The starting design is a nanobody against an O-methyltransferase from Paenibacillus, and it lies across a helix and a neighbouring strand of the target. Every structure and binding outcome described here is computed rather than measured.

Target: MRLEHIPLARQVEIAFRAMKKELIELSSGTVLIQIRNNMIGKFGIRHLPLEAMDGQVNKAGRGLTNSQFEQFRKMAIDSLKYKVNWTHGEILFDFMVKKGTLYTSVQFESNYILRLKSLVI

Starting nanobody: EVQLVESGGGLVKPGGSLRLSCAASGFILSRNDNFWFRQAPGKEREFVSAIDDDGNTEYADSVKGRFTISRDNAKNSLYLQMNSLRAEDTAVYYCVTIVKIGGWYGDYWGQGTLVTVSS

Predicted complex (target, then binder):
Amino acid sequence: MRLEHIPLARQVEIAFRAMKKELIELSSGTVLIQIRNNMIGKFGIRHLPLEAMDGQVNKAGRGLTNSQFEQFRKMAIDSLKYKVNWTHGEILFDFMVKKGTLYTSVQFESNYILRLKSLVI
Amino acid sequence: EVQLVESGGGLVKPGGSLRLSCAASGFILSRNDNFWFRQAPGKEREFVSAIDDDGNTEYADSVKGRFTISRDNAKNSLYLQMNSLRAEDTAVYYCVTIVKIGGWYGDYWGQGTLVTVSS
Repeated sequence: MRLEHIPLARQVEIAFRAMKKELIELSSGTVLIQIRNNMIGKFGIRHLPLEAMDGQVNKAGRGLTNSQFEQFRKMAIDSLKYKVNWTHGEILFDFMVKKGTLYTSVQFESNYILRLKSLVI
Repeated sequence: EVQLVESGGGLVKPGGSLRLSCAASGFILSRNDNFWFRQAPGKEREFVSAIDDDGNTEYADSVKGRFTISRDNAKNSLYLQMNSLRAEDTAVYYCVTIVKIGGWYGDYWGQGTLVTVSS
């Protein structure tokens, strides 16, 4: 079934809604959103690595509050105005809560398809 | 594995009612966000309604007060009750779910069911 055009901002909103229960369990990580033909393909969350010290794995921190989740979602949507001149790639949203303050960043990764023409001459 | 099968579409006169059903298999519907989207001929797909895993609902302004989304967890089924139907509601209606499989979230769509509202 072919997807019809749905505004990218609405797609990002839907994606964040779907991830909410996982995100509120995390205090840091990276949301990865695959973009194919200006549409979201698949998306997910890269958790920070678990670190071991003297053979003991450190406990994960507290998750996002509902307010912090909404702040993160709003920042992600607002950042889309900076997505220009590419149709395929990834959007990476880093987040971290430190001393009750949410820190976020956005990174755009544009991909190009190198089509080496068949040189079967 | 993940399947969504819509049913209950048909021809109805303006002011009439229909109930759409969506049977889900290969995943638990109530643990995921569920949606109805529609597409009228020659138009883009548009959001109709959503229900989240906590049971919170959302409606497009154009259907609010006329349409009701619901879910039967025991039957793993999603429903759309459509009342006071108008010609503008004529569309193919799609059941949609976002499911995490293999570490990735993806959207899954049924084949659609046609609703025609005509005199």

Numbering runs sequentially along each chain, without an antibody scheme. Acidic residues of CDR1 and CDR2 pair with target R10, R17 and K21. CDR3 covers the surface between target A18 and F43, while the framework rests against the target's N-terminus. Edits are always to the binder and are made on the incumbent, the best design so far.

## Step 1: D33T/N56S

Binder D33 forms a salt bridge with target R17, which N56 only grazes. The edited design far outperforms the start in silico and becomes the incumbent. T33 packs against R17, S56 makes no lasting contact, and binder D52 takes over the salt bridge. Thinning a crowded acidic patch may help, though neither edit is tested alone.

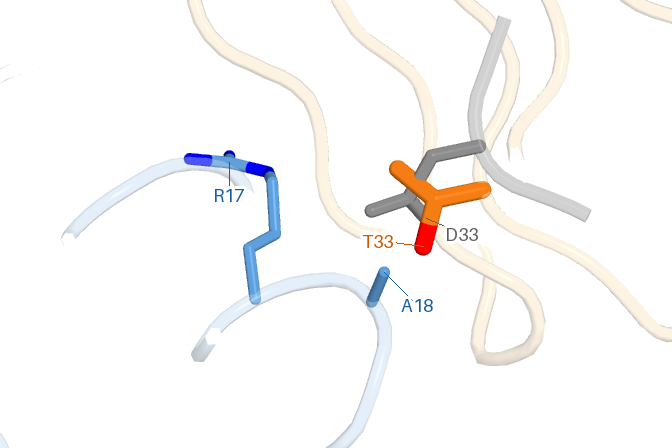
D33T beside target R17 and A18, with the old side chain gray, the new one orange and target residues blue. Each close-up shows one of several predicted models, with close polar atoms joined by dashes; the text follows the consensus of the predictions, so the two can differ.

## Step 2: R31D/D53S/G106N

Binder R31 skims target K21, D53 packs against it, and G106 has no steady partner. Predicted affinity is higher, and all three edits carry forward. D31 forms a salt bridge with K21, S53 loosens from it, and N106 brushes target G41 and K42. Replacing a positive charge with a negative one beside lysine plausibly contributes.

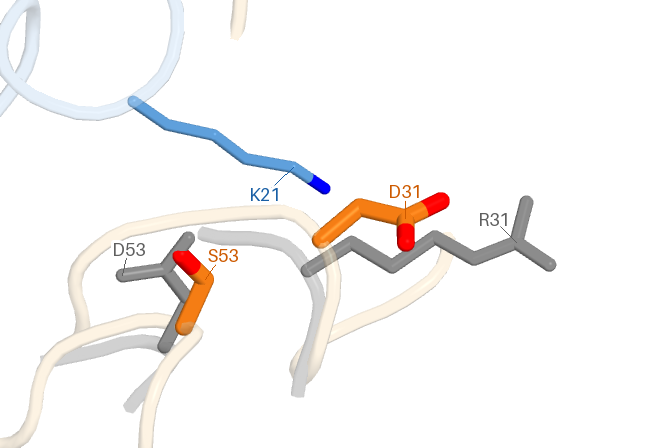
D53S and R31D near target K21.

## Step 3: D31N/K100E/G103T

Binder D31 and K100 form salt bridges with target K21 and E22 respectively, while G103 lacks a stable contact. The variant scores far below the incumbent and cannot be placed reliably. Both charge pairs are presumably lost, and E100 may repel E22.

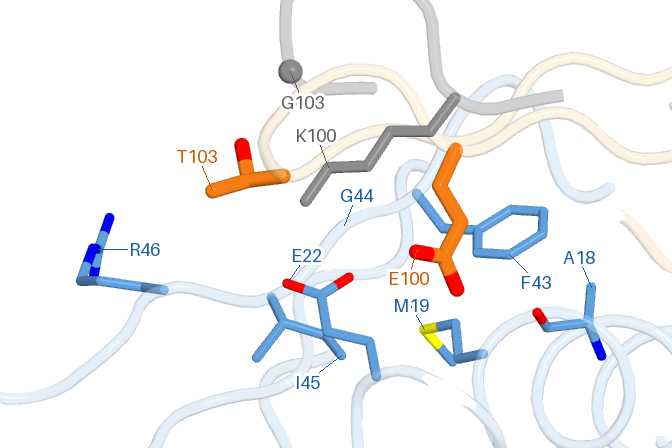
K100E and G103T overlaid on the earlier pose, near target E22 and F43.

## Step 4: D31Y/E58W/I98W/N106F

Binder D31 pairs with target K21, and E58 with R17, close to the like-charged E13. Binder I98 touches target A18 and F43, and N106 grazes the strand. This combination scores above the incumbent and replaces it.

The pose shifts. W98 spans target Q11, I14, A15, I40 and F43, W58 lies against I14 and R17, and F106 meets K42, while Y31 has no steady contact. Binder F37 reaches target M39, and the Y59 backbone hydrogen-bonds to target R10. Broader nonpolar packing probably outweighs the lost salt bridges.

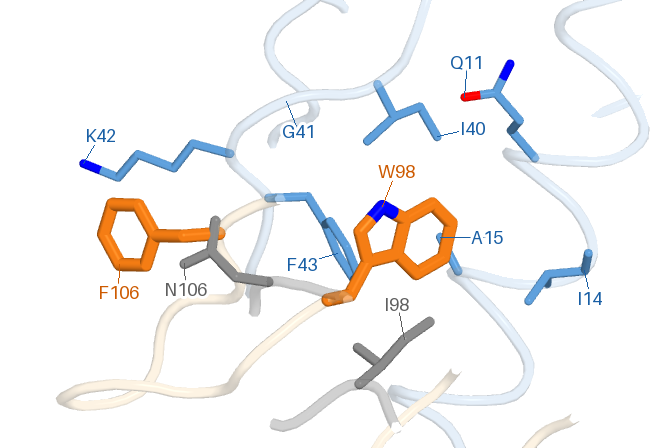
I98W and N106F among target I14, I40, K42 and F43.

## Step 5: D52W/W98M/F106D

Binder D52 pairs with target R17, W98 bridges helix and strand, and F106 rests on target K42. Predicted affinity is much lower. In a shifted pose, W52 packs against I14 and R17, M98 touches only M1 and F43, and D106 stays on K42. Losing both the salt bridge and the broad ring at 98 is the likely cost.

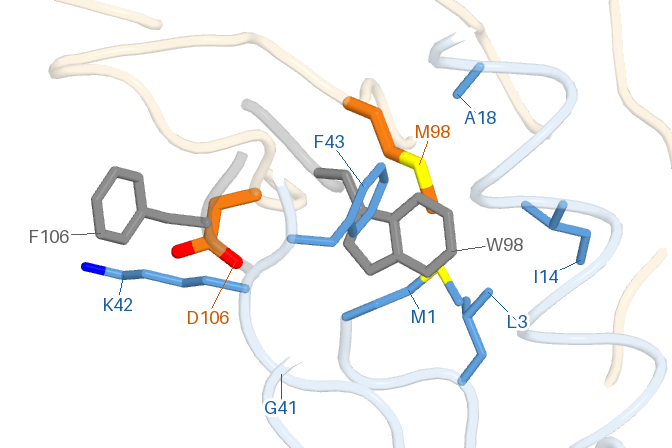
W98M and F106D with target M1, K42 and F43.

## Step 6: S56K/F106V

In the incumbent, S56 hydrogen-bonds to target R17 and F106 leans on target K42. The variant scores about level, so the incumbent stays. K56 packs against R17, V106 scarcely reaches the strand, and binder D107 gains a backbone hydrogen bond with target G41. Both positions seem tolerant, although the new bond may mask a loss.

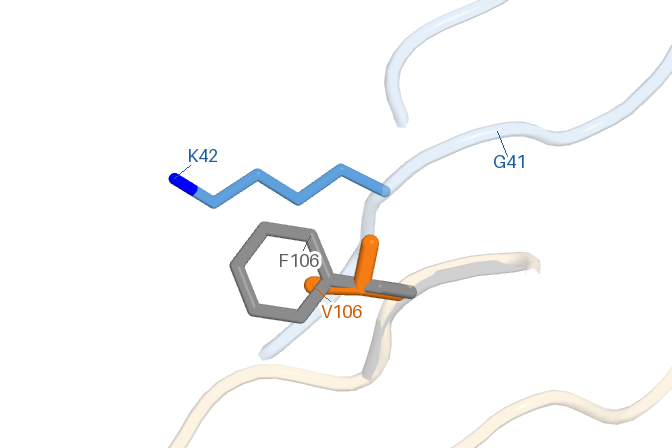
F106V beside target G41 and K42.

## Step 7: T33W/Y105H

Binder T33 lightly contacts target I14 and A18. Y105 packs against target A18 and F43 and hydrogen-bonds to both backbones and to E22. The pair underperforms in silico. W33 gains helix contacts, but binder W58 loses I14, and H105 keeps only its F43 interactions. Crowding between the tryptophans or the smaller ring at 105 could be responsible.

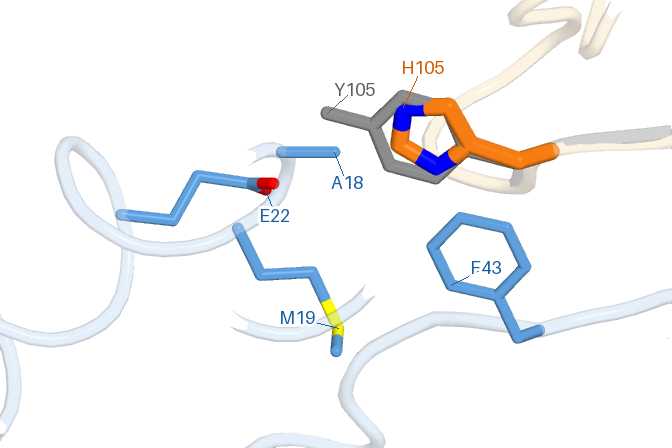
Y105H with target A18, E22 and F43.

## Step 8: S56G/Y105F

These edits remove the binder hydroxyls of S56, bonded to target R17, and Y105, bonded to target A18 and E22. Predicted affinity is essentially unchanged, and the incumbent is retained. G56 loses contact, while F105 keeps the packing and the backbone bond to F43. The ring appears to matter more than either hydroxyl.

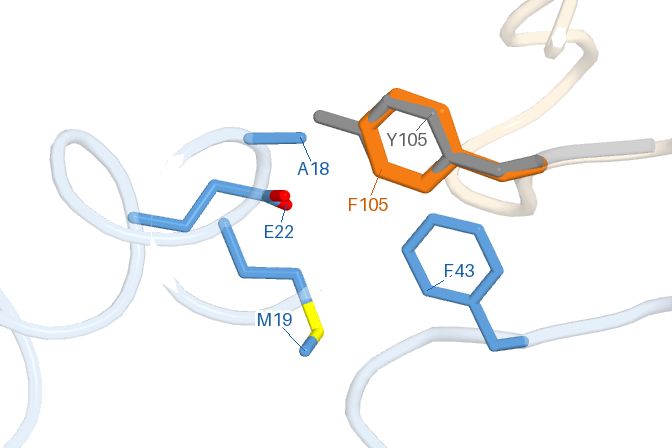
Y105F with target A18, E22 and F43.

## Step 9: K100L/Y105W/F106S

Binder K100 pairs with target E22, Y105 sits between A18 and F43, and F106 covers K42. The result falls far below the incumbent in silico. W105 preserves the packing and backbone pairing, but L100 disengages and S106 only skims the strand. The missing salt bridge is a plausible cause, though the larger ring may also fit poorly.

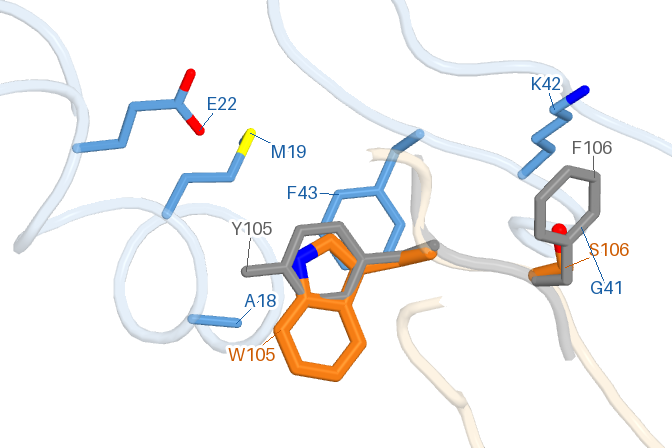
Y105W and F106S near target E22, K42 and F43.

## Step 10: W58L/G103N/Y105L/F106W

Binder W58 covers target I14 and R17, G103 brushes G44, Y105 contacts A18, E22 and F43, and F106 meets K42. Predicted affinity is far lower, and no dependable pose emerges. Leucines may be poor substitutes for the flat rings at 58 and 105, but the four edits cannot be separated.

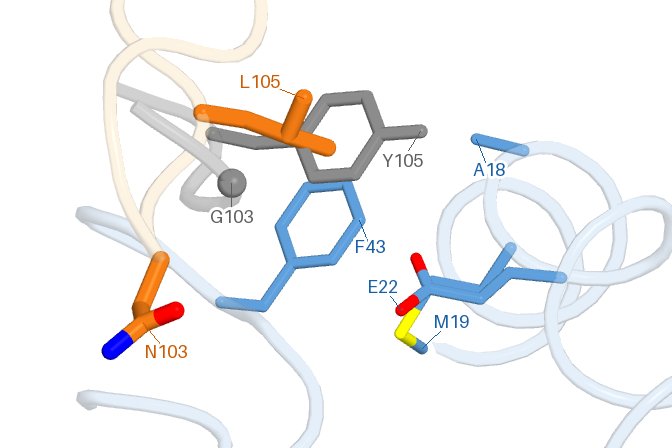
Y105L and G103N with target A18, E22 and F43.

## Step 11: S56D/W98I/F106N

Binder S56 bonds to target R17, W98 reaches from Q11 to F43, and F106 touches K42. The variant underperforms heavily in silico. D56 grazes target K20, I98 meets only A18 and F43, N106 hardly reaches K42, and the framework slides back toward the target's N-terminus. This suggests that W98 helps hold the newer pose.

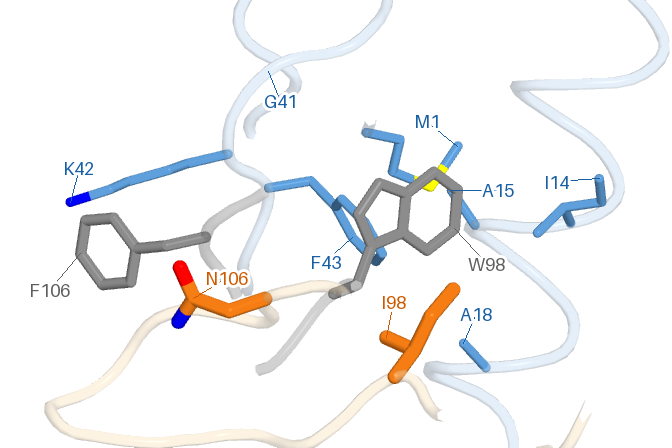
W98I and F106N near target A18, K42 and F43.

## Step 12: F35D/Y59F

Binder F35 packs against target I14, and the Y59 backbone bonds to target R10. This design scores far below the incumbent, with its placement uncertain. Since phenylalanine at 59 could make the same backbone bond, a charge beside the nonpolar I14 is the likelier problem.

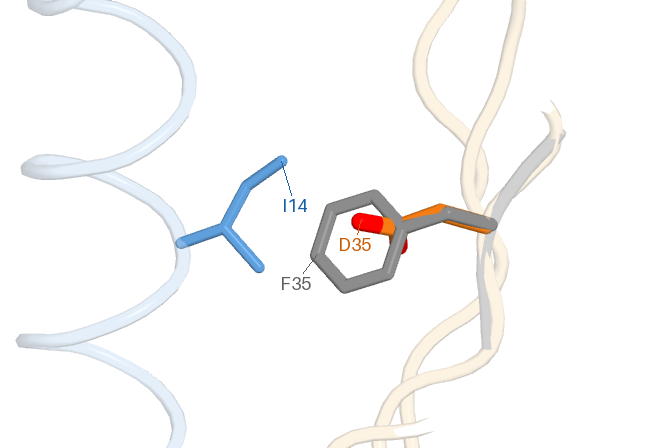
F35D overlaid on the earlier pose beside target I14.

## Step 13: T33M/W98F/W104Y/F106K

Binder T33 skims the helix and W98 spans helix and strand. W104 covers target L32 and K42 through G44, and F106 also touches K42. Predicted affinity is much lower. The pose moves: M33 meets R17 and A18, F98 lacks the Q11, A15 and I40 contacts, Y104 loses G44, and K106 disengages. The smaller aromatics may underfill these surfaces.

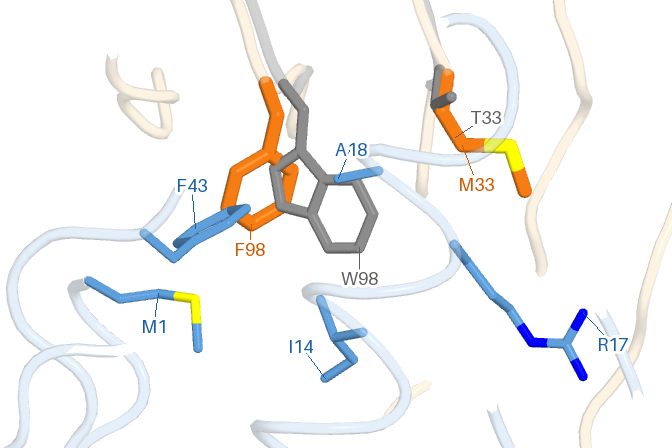
W98F and T33M near target I14, R17 and F43, with the old binder overlaid on the new pose.

## Step 14: F35Y/W58Y/W104T/D107S

Binder F35 and W58 share target I14, W104 lies along the strand, and D107 touches target G41. The variant underperforms by a wide margin in silico and yields no trustworthy pose. Threonine probably cannot cover the strand as tryptophan does, though the other edits may contribute.

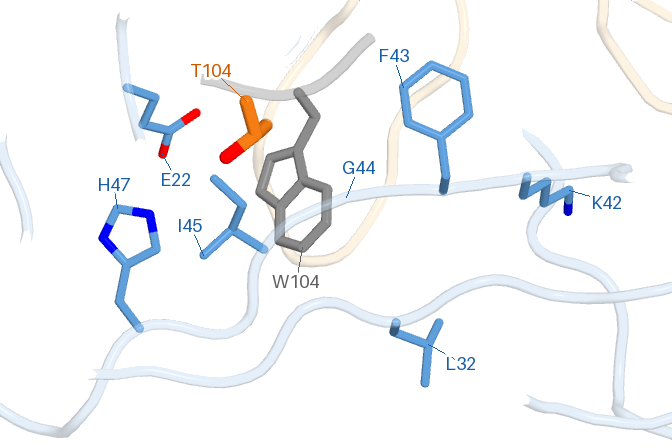
W104T with target L32, K42, F43 and G44.

## Step 15: D52E/D54G/G103D/W104L

Binder D52 pairs with target R17, D54 has no steady partner, G103 grazes G44, and W104 covers L32 and the strand. The design scores far below the incumbent, with no reliable contacts to explain why. A need for tryptophan at 104 would fit this and the previous two steps, although none isolates it.

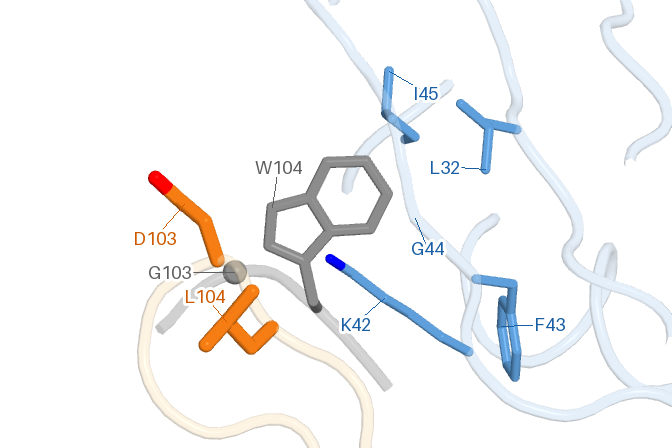
W104L and G103D overlaid on the earlier pose, near target L32, K42 and G44.

## Step 16: F35P/D52L/Y59F/F106L

Binder F35, D52, Y59 and F106 contact target I14, R17, R10 and K42 respectively. Predicted affinity is lower. P35 loses contact, L52 trades the salt bridge for packing against I14 and R17, F59 only brushes R10, and L106 stays on K42. The added packing apparently fails to offset these losses.

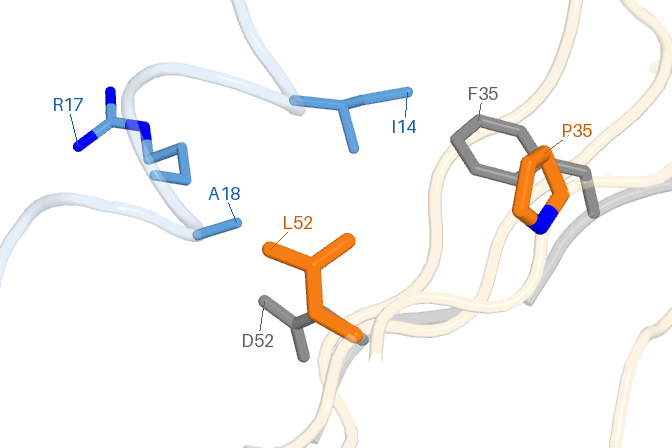
D52L and F35P with target I14, R17 and A18.

## Step 17: T33D/S56N/W58E/W98I

These edits restore four starting residues. Binder T33 grazes the helix, S56 and W58 engage target R17, and W58 and W98 share target I14. The variant scores far below the incumbent and has no well-defined pose. Removing both tryptophans while rebuilding the acidic cluster probably undoes the earlier gains.

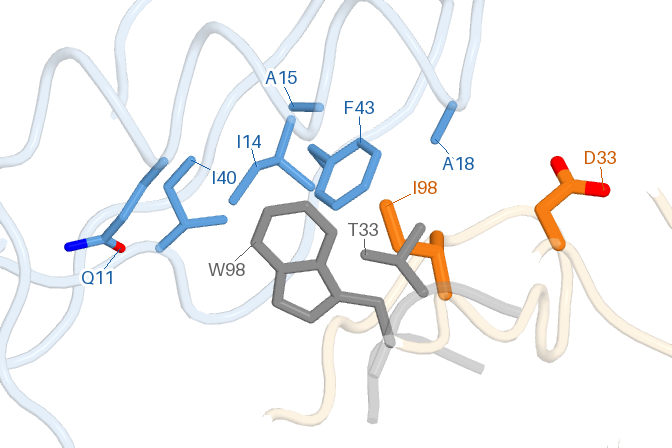
W98I and T33D with target I14, A18, I40 and F43.

## The final design and the target's preferences

The best design overall comes from step 4 and carries R31Y/D33T/D53S/N56S/E58W/I98W/G106F relative to the start. It far outperforms the start in silico, and its interface is predicted with confidence.

Final nanobody: EVQLVESGGGLVKPGGSLRLSCAASGFILSYNTNFWFRQAPGKEREFVSAIDSDGSTWYADSVKGRFTISRDNAKNSLYLQMNSLRAEDTAVYYCVTWVKIGGWYFDYWGQGTLVTVSS

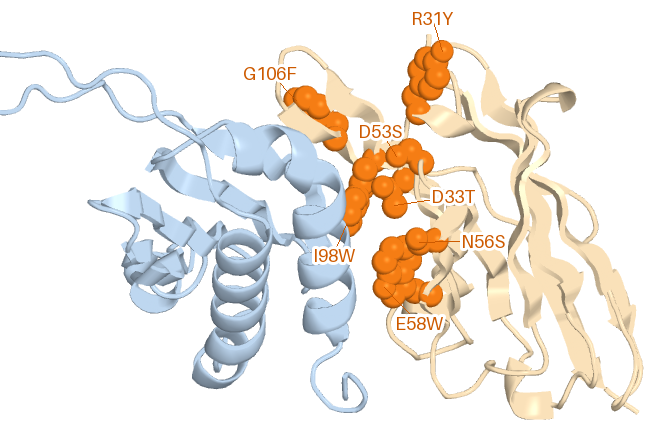
The final complex, with the target pale blue, the binder pale orange and side chains that differ from the start as orange spheres.

The predictions favor an aromatic core over the target's helix and strand, although the grouped edits make each position's role an inference. Binder W98 spans target I14, I40 and F43, binder F35 and W58 cover I14, and W104 lies over target L32 and the strand. Position 105 accepts tyrosine or phenylalanine, with its backbone paired to target F43.

Around this core they favor complementary charges: binder D52 with target R17, D61 with R10, and K100 with E22. Binder positions 56 and 106 appear more forgiving. The changes to avoid are those seen in poorly scoring designs: smaller side chains at 58, 98 or 104, a charge at 35, loss of the lysine at 100, and a crowd of acids around target R17.